# Mutating an antibody Fv against a DUF1330 domain-containing protein

An isoleucine stands out from a largely helical face of this DUF1330 domain-containing protein from Pseudomonadota, offering a hydrophobic foothold among alanines and charged side chains.

Target sequence: MSVYLIARVRIHDKDTYSKYTAISARLVAEYGGEFVARGGPSFCMEGAGFDGRLVIVRFPSAEQARAWYESPEYTAARAIRQPVSEAEFMVVEGVA

Starting Fv: VH: EVQLVESGGGLVQPGGSLRLSCAASGFTLSISLMHWVRQAPGKGLEWVASIIPEVDNTSYADSVKGRFTISADTSKNTAYLQMNSLRAEDTAVYYCARLQSRGRYYWGQGTLVTVSS VL: DIQMTQSPSSLSASVGDRVTITCRASQSIRNDLAWYQQKPGKAPKLLIYSASTLQSGVPSRFSGSRSGTDFTLTISSLQPEDFATYYCQQYYTISVTFGQGTKVEIK

Modelled complex:
């Protein structure tokens, strides 16, 4: 069952955050993840909305998403972004 | 098997320079979070510097900023600590450590640096 | 940098005593807290990571807990080999930091 990682991120220091994005795509791919959306332009259709960075990644399973998030390499990458951003990472099961 | 072997410690005069090496095996250094941590005789553990080699993301403790430089050579799978303008208070055993997973680190055996005239 | 305030700095205890050591983080570090044991002349040994998870091979008399930014290491029944210095360490950020240590001595 595929799962979708949805990240909502407010970035305080774009230069430091770019060091994280320089390696994050490869780490996602190593665990079978595929970006569905990666910080592209967005707009609100209803409600208050979110004007920060939006990322959606499809993983083949919740197990693969957890393995990615807990990997030594991603743990190192996460340490780059955490002091310079506020992020919400959530995982939702897909329909198939 | 993960191994970290520090080297390059020794006796040096105040104001001198020394370069420590941390030779790594059993993993690829490029996206590893590597630390140098020191411990002065009879004192506690003090973080010194960190690097993620592939993106050259470095951080330093205030006590060493401007004097120490952490670096890595991924072709040799080795991290380095260049120590300049050494002071007596820099005397310590210097450990390198590699992040393995969620707060689990492999530590080297340490190398002794003595700064004394 | 995140400051780790560890207490007490030293304590004396007898074999069989329950020993409690605390650390307070200067900001939220979630569960990114490790406890180390160090004996003279040796590198630090990991006891607990993720605030409460026991490292493989560490006796079950060691336990860790978290309440907000306060973290506790407990030794339920002190053994002769447990006389050592204990450190907490945050790894929430790249600039990891340690508590100043707690020396546990025989009474």
């Amino acid at each position: 069952m595929s799962v979708y990682l949805i990240a909502r991120v407010r970035i305080h220091d774009k230069d430091t955050y770019s060091k994280y994005t320089a390696i994050s795509a490869r780490l996602v791919a190593e665990y079978g993840g595929e970006f569905v959306a990666r910080g592209g332009p967005s707009f609100c259709m209803e409600g208050a909305g979110f004007d920060g960075r939006l990322v959606i990644v499809r993983f083949p399973s919740a197990e693969q998403a957890r393995a990615w998030y807990e990997s030594p390499e991603y743990t190192a990458a996460r340490a780059i972004r955490q002091p310079v951003s506020e992020a919400e990472f959530m995982v939702v099961e897909g329909v198939a | 098997e993960v191994q970290l072997v520090e080297s390059g410690g020794g006796l040096v005069q105040p104001g001198g320079s020394l370069r420590l090496s941390c030779a790594a095996s059993g993993f690829t250094l490029s996206i590893s979070l590597m630390h140098w941590v020191r411990q002065a005789p009879g004192k506690g553990l003090e973080w010194v510097a960190s690097i993620i080699p592939e993106v050259d993301n470095t951080s330093y403790a205030d006590s060493v900023k401007g004097r120490f430089t952490i670096s890595a050579d991924t072709s040799k799978n080795t991290a380095y600590l260049q120590m300049n303008s050494l002071r007596a208070e820099d005397t310590a055993v210097y450990y390198c450590a590699r992040l393995q997973s969620r707060g689990r680190y492999y530590w080297g055996q340490g190398t002794l640096v003595t700064v004394s005239s | 940098d995140i400051q780790m305030t560890q207490s007490p700095s030293s304590l004396s205890a007898s074999v069989g005593d329950r020993v409690t050591i605390t650390c307070r983080a200067s900001q939220s570090i979630r569960n990114d807290l490790a406890w180390y044991q160090q004996k003279p002349g040796k590198a630090p040994k990991l006891l607990i990571y993720s605030a409460s998870t026991l490292q493989s091979g560490v006796p079950s008399r060691f336990s860790g807990s978290r309440s907000g930014t306060d973290f506790t290491l407990t030794i339920s029944s002190l053994q002769p080999e447990d006389f050592a210095t204990y450190y907490c360490q945050q790894y929430y950020t790249i600039s990891v930091t340690f508590g100043q240590g707690t020396k546990v001595e025989i009474k």

All structures and outcomes here come from computation, not experiment. Numbering is sequential along each chain; antibody residues carry VH or VL, and unprefixed residues belong to the target.

The isoleucine, Ile80, initially meets VH Ile52 and VH Asn57. On the flanks, VH Glu54 pairs with Arg26 and VL Asp32 with Arg78. Each design mutates the running best.

## 1. VH R104S

VH Arg104, in CDR-H3, has no steady target contact. Serine here gives a better predicted binder, which becomes the running best. It makes no steady contact either, although VL Thr93 now packs against Pro83. Any benefit is probably indirect, perhaps through how the loop settles.

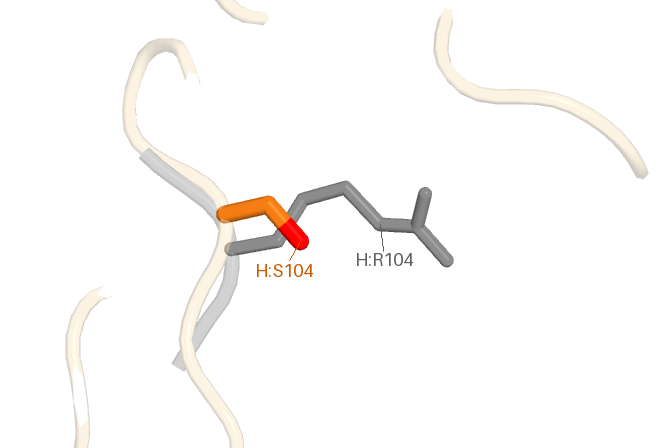
VH R104S, with no target residue near enough to draw; throughout the close-ups, old side chains are gray, new ones orange and target residues blue. Here and below, any dashes link polar atoms that lie close in one sampled model; a bond that most other predictions lack is treated as absent in the text.

## 2. VL I94T

VL Ile94, in CDR-L3, rests against Ala79 and Ile80. The mutation is predicted to be neutral and is not kept. Threonine retains Ala79 but loses Ile80, while CDR-H3 gains contacts with Glu70. A smaller β-branched residue apparently suffices.

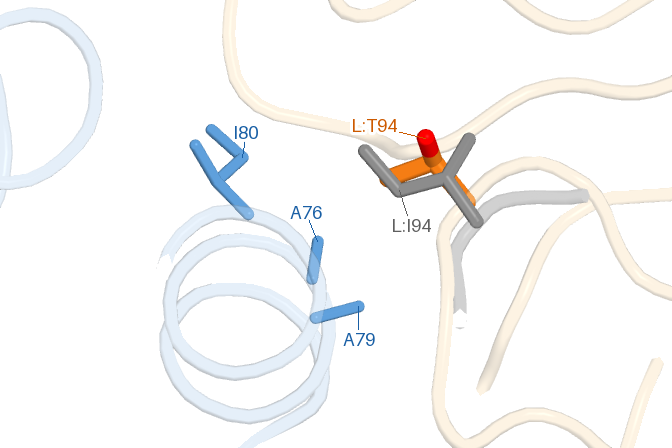
VL I94T beside Ala76, Ala79 and Ile80.

## 3. VH I31E/R102K and VL Y92L

VH Ile31 packs against Glu73, VH Arg102 lies near the like-charged Arg78, and VL Tyr92 leans on Gln82. The combination is inferior by the score and is dropped. VH Glu31 forms a salt bridge with Arg26, VH Lys102 forms one with Glu70, and VL Leu92 still meets Gln82. However, VH Glu31 sits close to Glu30 and Glu73, and the Pro83 contact disappears. Repulsion may outweigh the new pairings, though no mutation is tested alone.

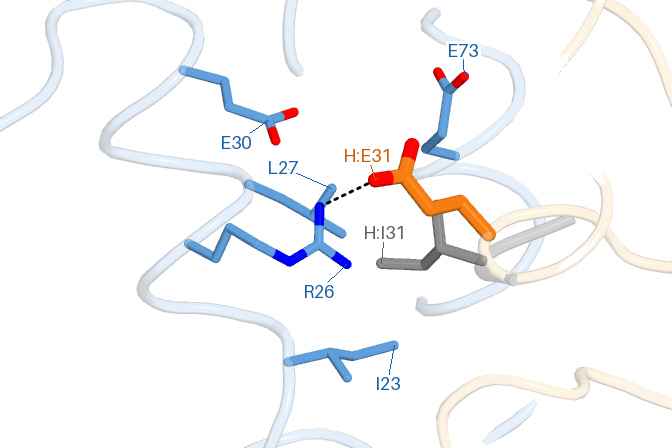
VH I31E among Ile23, Arg26, Leu27, Glu30 and Glu73.

## 4. VH I52M

VH Ile52, in CDR-H2, covers Ala76 and Ile80. Methionine leaves predicted binding about the same, so the running best stands. It covers the same residues, while contacts elsewhere shift from VH toward VL. Extra length seems to add little.

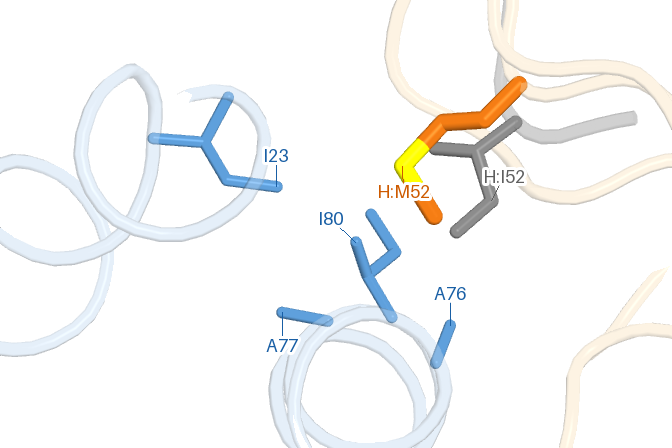
VH I52M with Ile23, Ala76, Ala77 and Ile80.

## 5. VH R98V

VH Arg98, at the base of CDR-H3, packs against Pro72 and pairs with Glu73. By the model, the mutant is about as likely to bind, and it is not adopted. Valine makes no steady contact, but VL gains interactions with Tyr69, Thr75 and Gln82. The salt bridge appears dispensable, possibly because these compensate.

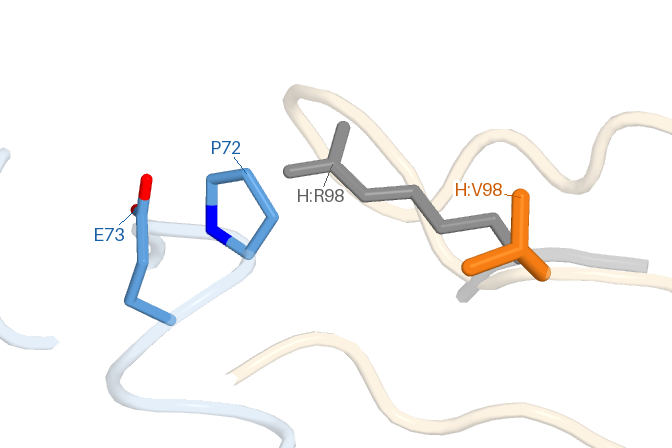
VH R98V near Pro72 and Glu73.

## 6. VH Q100Y

VH Gln100, in CDR-H3, only grazes Ser71 and Pro72. Tyrosine yields a poorer predicted binder and is discarded. The ring merely brushes Pro72, suggesting bulk without useful packing. VH Asn57 loses its hydrogen bond to Lys19, but that also happens in neutral designs, so the contacts offer little explanation.

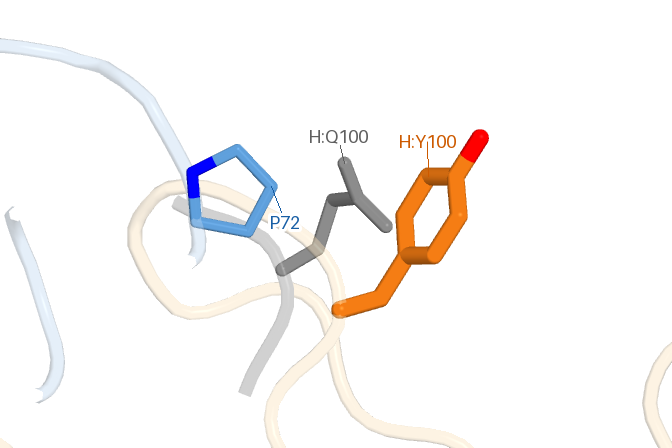
VH Q100Y next to Pro72.

## 7. VH E54M/L99G/S101A

VH Glu54 packs against Ile23 and pairs with Arg26, VH Leu99 contacts Thr75, and VH Ser101 skims Glu70, Pro72 and Thr75. Together the mutations are predicted to be deleterious and are not retained. VH Ala101 packs against Pro72, but VH Met54 hardly reaches the target and VH Gly99 has no steady contact. Either the lost salt bridge or the lost leucine packing could contribute.

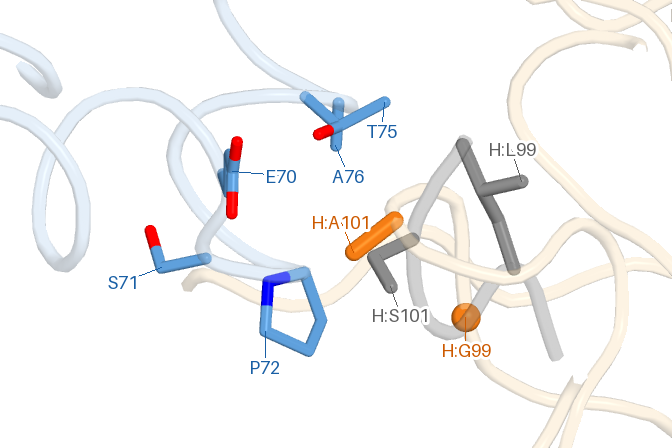
VH S101A/L99G with Glu70, Ser71, Pro72, Thr75 and Ala76.

## 8. VH E54Y

Here VH Glu54, the CDR-H2 partner of Ile23 and Arg26, changes alone. The design is less likely to bind, by the model, and glutamate stays. Tyrosine only skims Ala22, Ile23 and Arg26. Like methionine, it cannot offset the arginine's charge, which suggests that this position needs an acid.

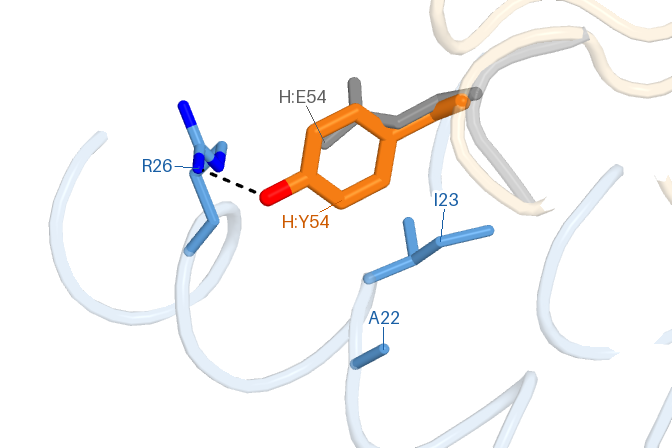
VH E54Y facing Ala22, Ile23 and Arg26.

## 9. VH L33F/L99F/R102F

VH Leu33 and VH Leu99 contact Ala76 and Thr75, respectively, and VH Arg102 lies near Arg78. The result is a far poorer predicted binder and is rejected. No reliable pose emerges. The leucines lie against small helical residues, where rings may not fit, but individual effects cannot be separated.

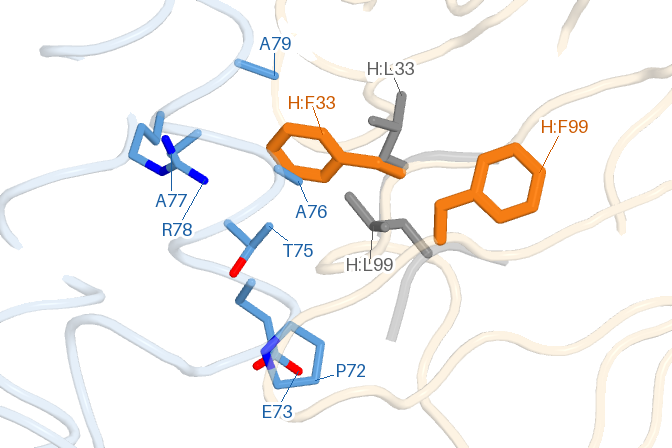
VH L33F/L99F laid onto the earlier design's pose, with Pro72, Glu73 and Thr75 through Ala79.

## 10. VH L33I/L99F/S101D

The same leucines, on Ala76 and Thr75, change along with VH Ser101, which lightly touches Glu70, Pro72 and Thr75. This design is far inferior by the score and is set aside. Its placement on the target is uncertain. Sharing VH L99F with design 9 makes that ring a suspect, although altered branching at VH 33 or an acid near Glu70 could also hurt.

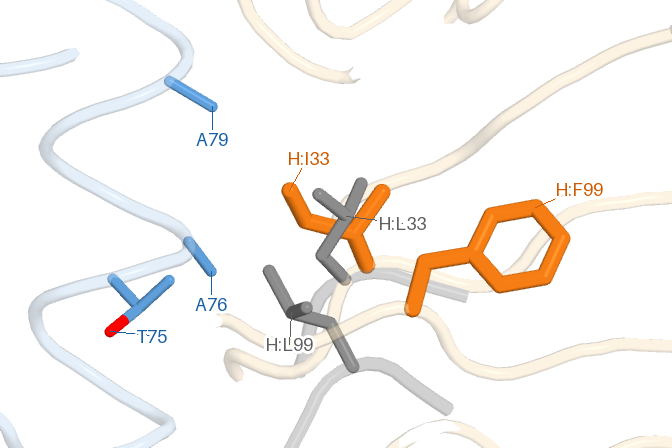
VH L33I/L99F with Thr75, Ala76 and Ala79.

## 11. VH S32F

VH Ser32, in CDR-H1, makes only glancing contact with Ala76. Phenylalanine is predicted to be strongly deleterious, and serine remains. The model finds no convincing binding arrangement. A large ring may crowd the target helix or distort the antibody loop.

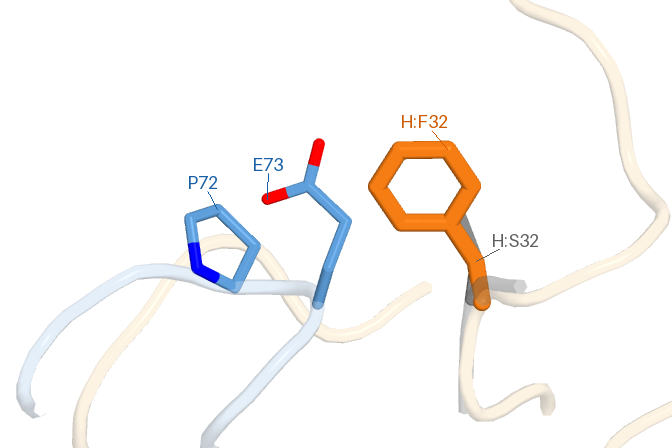
VH S32F near Pro72 and Glu73.

## 12. VH I52T/N57F and VL I94T

VH Ile52 covers Ala76 and Ile80, VH Asn57 packs against and hydrogen-bonds to Lys19, and VL Ile94 touches Ala79 and Ile80. The combination is superior by the score and becomes the running best.

VH Phe57 spans Thr16 and Ile80, VH Thr52 keeps Ile80, and VL Thr94 holds both Ala79 and Ile80. VH Val55 gains Ile23 packing and a backbone hydrogen bond to Lys19, while the Glu73 salt bridge is lost. The smaller VH Thr52 may leave room for the ring to cover hydrophobic surface. VL I94T was neutral alone, but neither VH mutation is isolated.

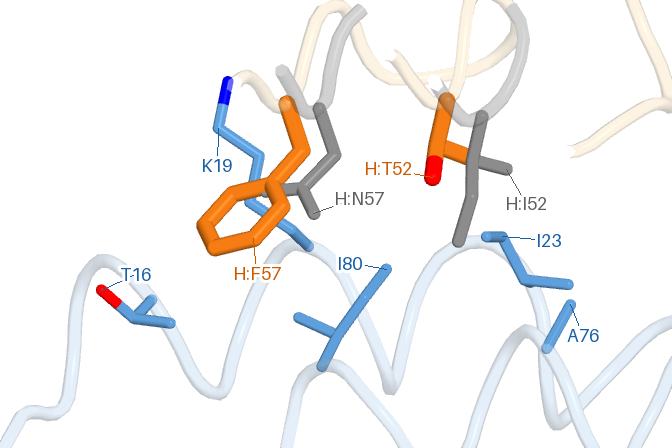
VH N57F/I52T with Thr16, Lys19, Ile23, Ala76 and Ile80.

## 13. VL R30I

VL Arg30, in CDR-L1, just reaches Tyr69. Isoleucine is predicted to be beneficial and joins the running best. It only brushes Tyr69, Arg78 and Gln82, while VH Gln100 and VH Ser101 settle against Pro72 and Thr75. Removing positive charge near Arg78 may matter more than any direct packing.

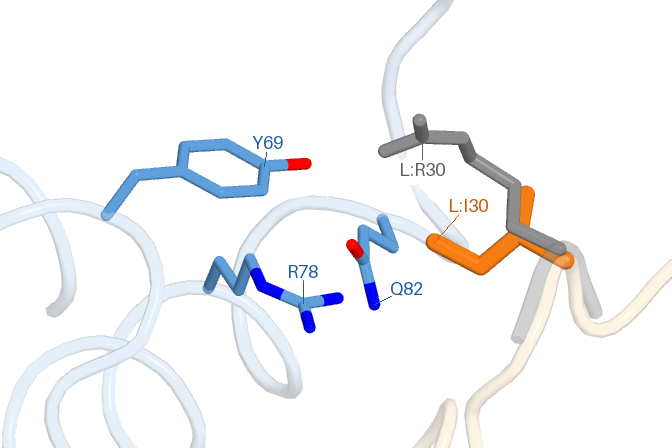
VL R30I beside Tyr69, Arg78 and Gln82.

## 14. VL T94M

VL Thr94 lies against Ala79 and Ile80. With methionine, the model makes binding far less likely, so threonine is kept. No dependable pose is found. Since isoleucine and threonine both fit, this spot may need a compact, β-branched side chain.

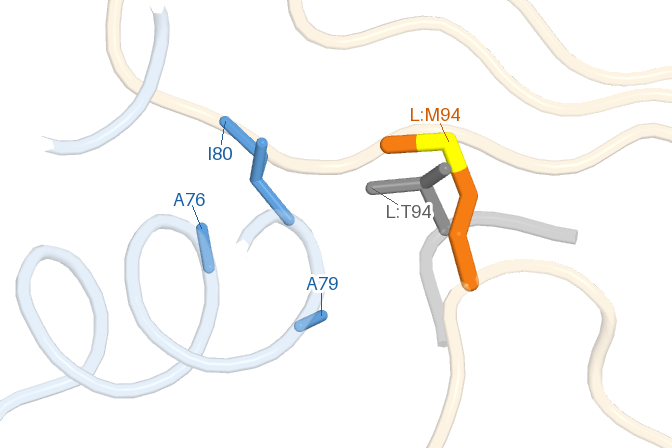
VL T94M with Ala76, Ala79 and Ile80.

## 15. VH V55A

VH Val55, in CDR-H2, packs against Lys19 and Ile23 and hydrogen-bonds to Lys19 through its backbone. Alanine makes a much poorer predicted binder and is not carried forward. It still touches both residues, and the hydrogen bond shifts to the backbone of VH Asp56. Reduced hydrophobic burial is plausible, but these modest changes do not explain so large a drop.

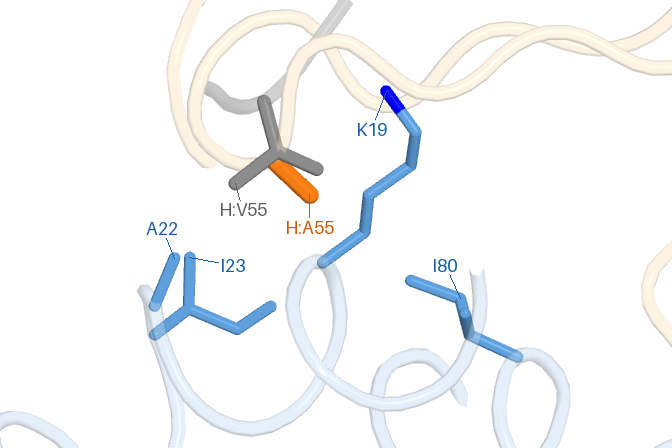
VH V55A among Lys19, Ala22, Ile23 and Ile80.

## What the target asks of a binder

Design 13 is the overall best, carrying VH I52T/N57F/R104S and VL R30I/I94T. It is a far better predicted binder than the starting Fv, with a confidently modelled interface.

Final Fv: VH: EVQLVESGGGLVQPGGSLRLSCAASGFTLSISLMHWVRQAPGKGLEWVASITPEVDFTSYADSVKGRFTISADTSKNTAYLQMNSLRAEDTAVYYCARLQSRGSYYWGQGTLVTVSS VL: DIQMTQSPSSLSASVGDRVTITCRASQSIINDLAWYQQKPGKAPKLLIYSASTLQSGVPSRFSGSRSGTDFTLTISSLQPEDFATYYCQQYYTTSVTFGQGTKVEIK

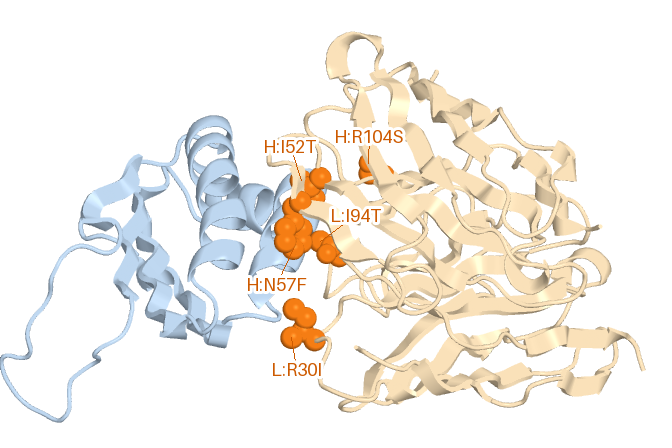
The final complex, with the target pale blue, the binder pale orange and side chains that differ from the start as orange spheres.

The predictions favor close packing around Ile80: an aromatic at VH 57 together with threonine at VH 52, and a β-branched residue at VL 94. They also favor valine over alanine at VH 55, against Lys19 and Ile23, and glutamate at VH 54, opposite Arg26. The best design further pairs VL Asp32 with Arg78 and VH Arg102 with Glu70, while CDR-H3 covers Pro72 and Thr75 and CDR-L3 reaches Gln82 and Pro83.

Uncharged residues are preferred to arginine at VH 104 and VL 30, and the salt bridge to Glu73 appears optional. The model disfavors rings at VH 32, 54 and 100, and methionine at VL 94. Combined mutations suggest, less firmly, keeping the leucines at VH 33 and 99 and avoiding an acid at VH 31, between Glu30 and Glu73.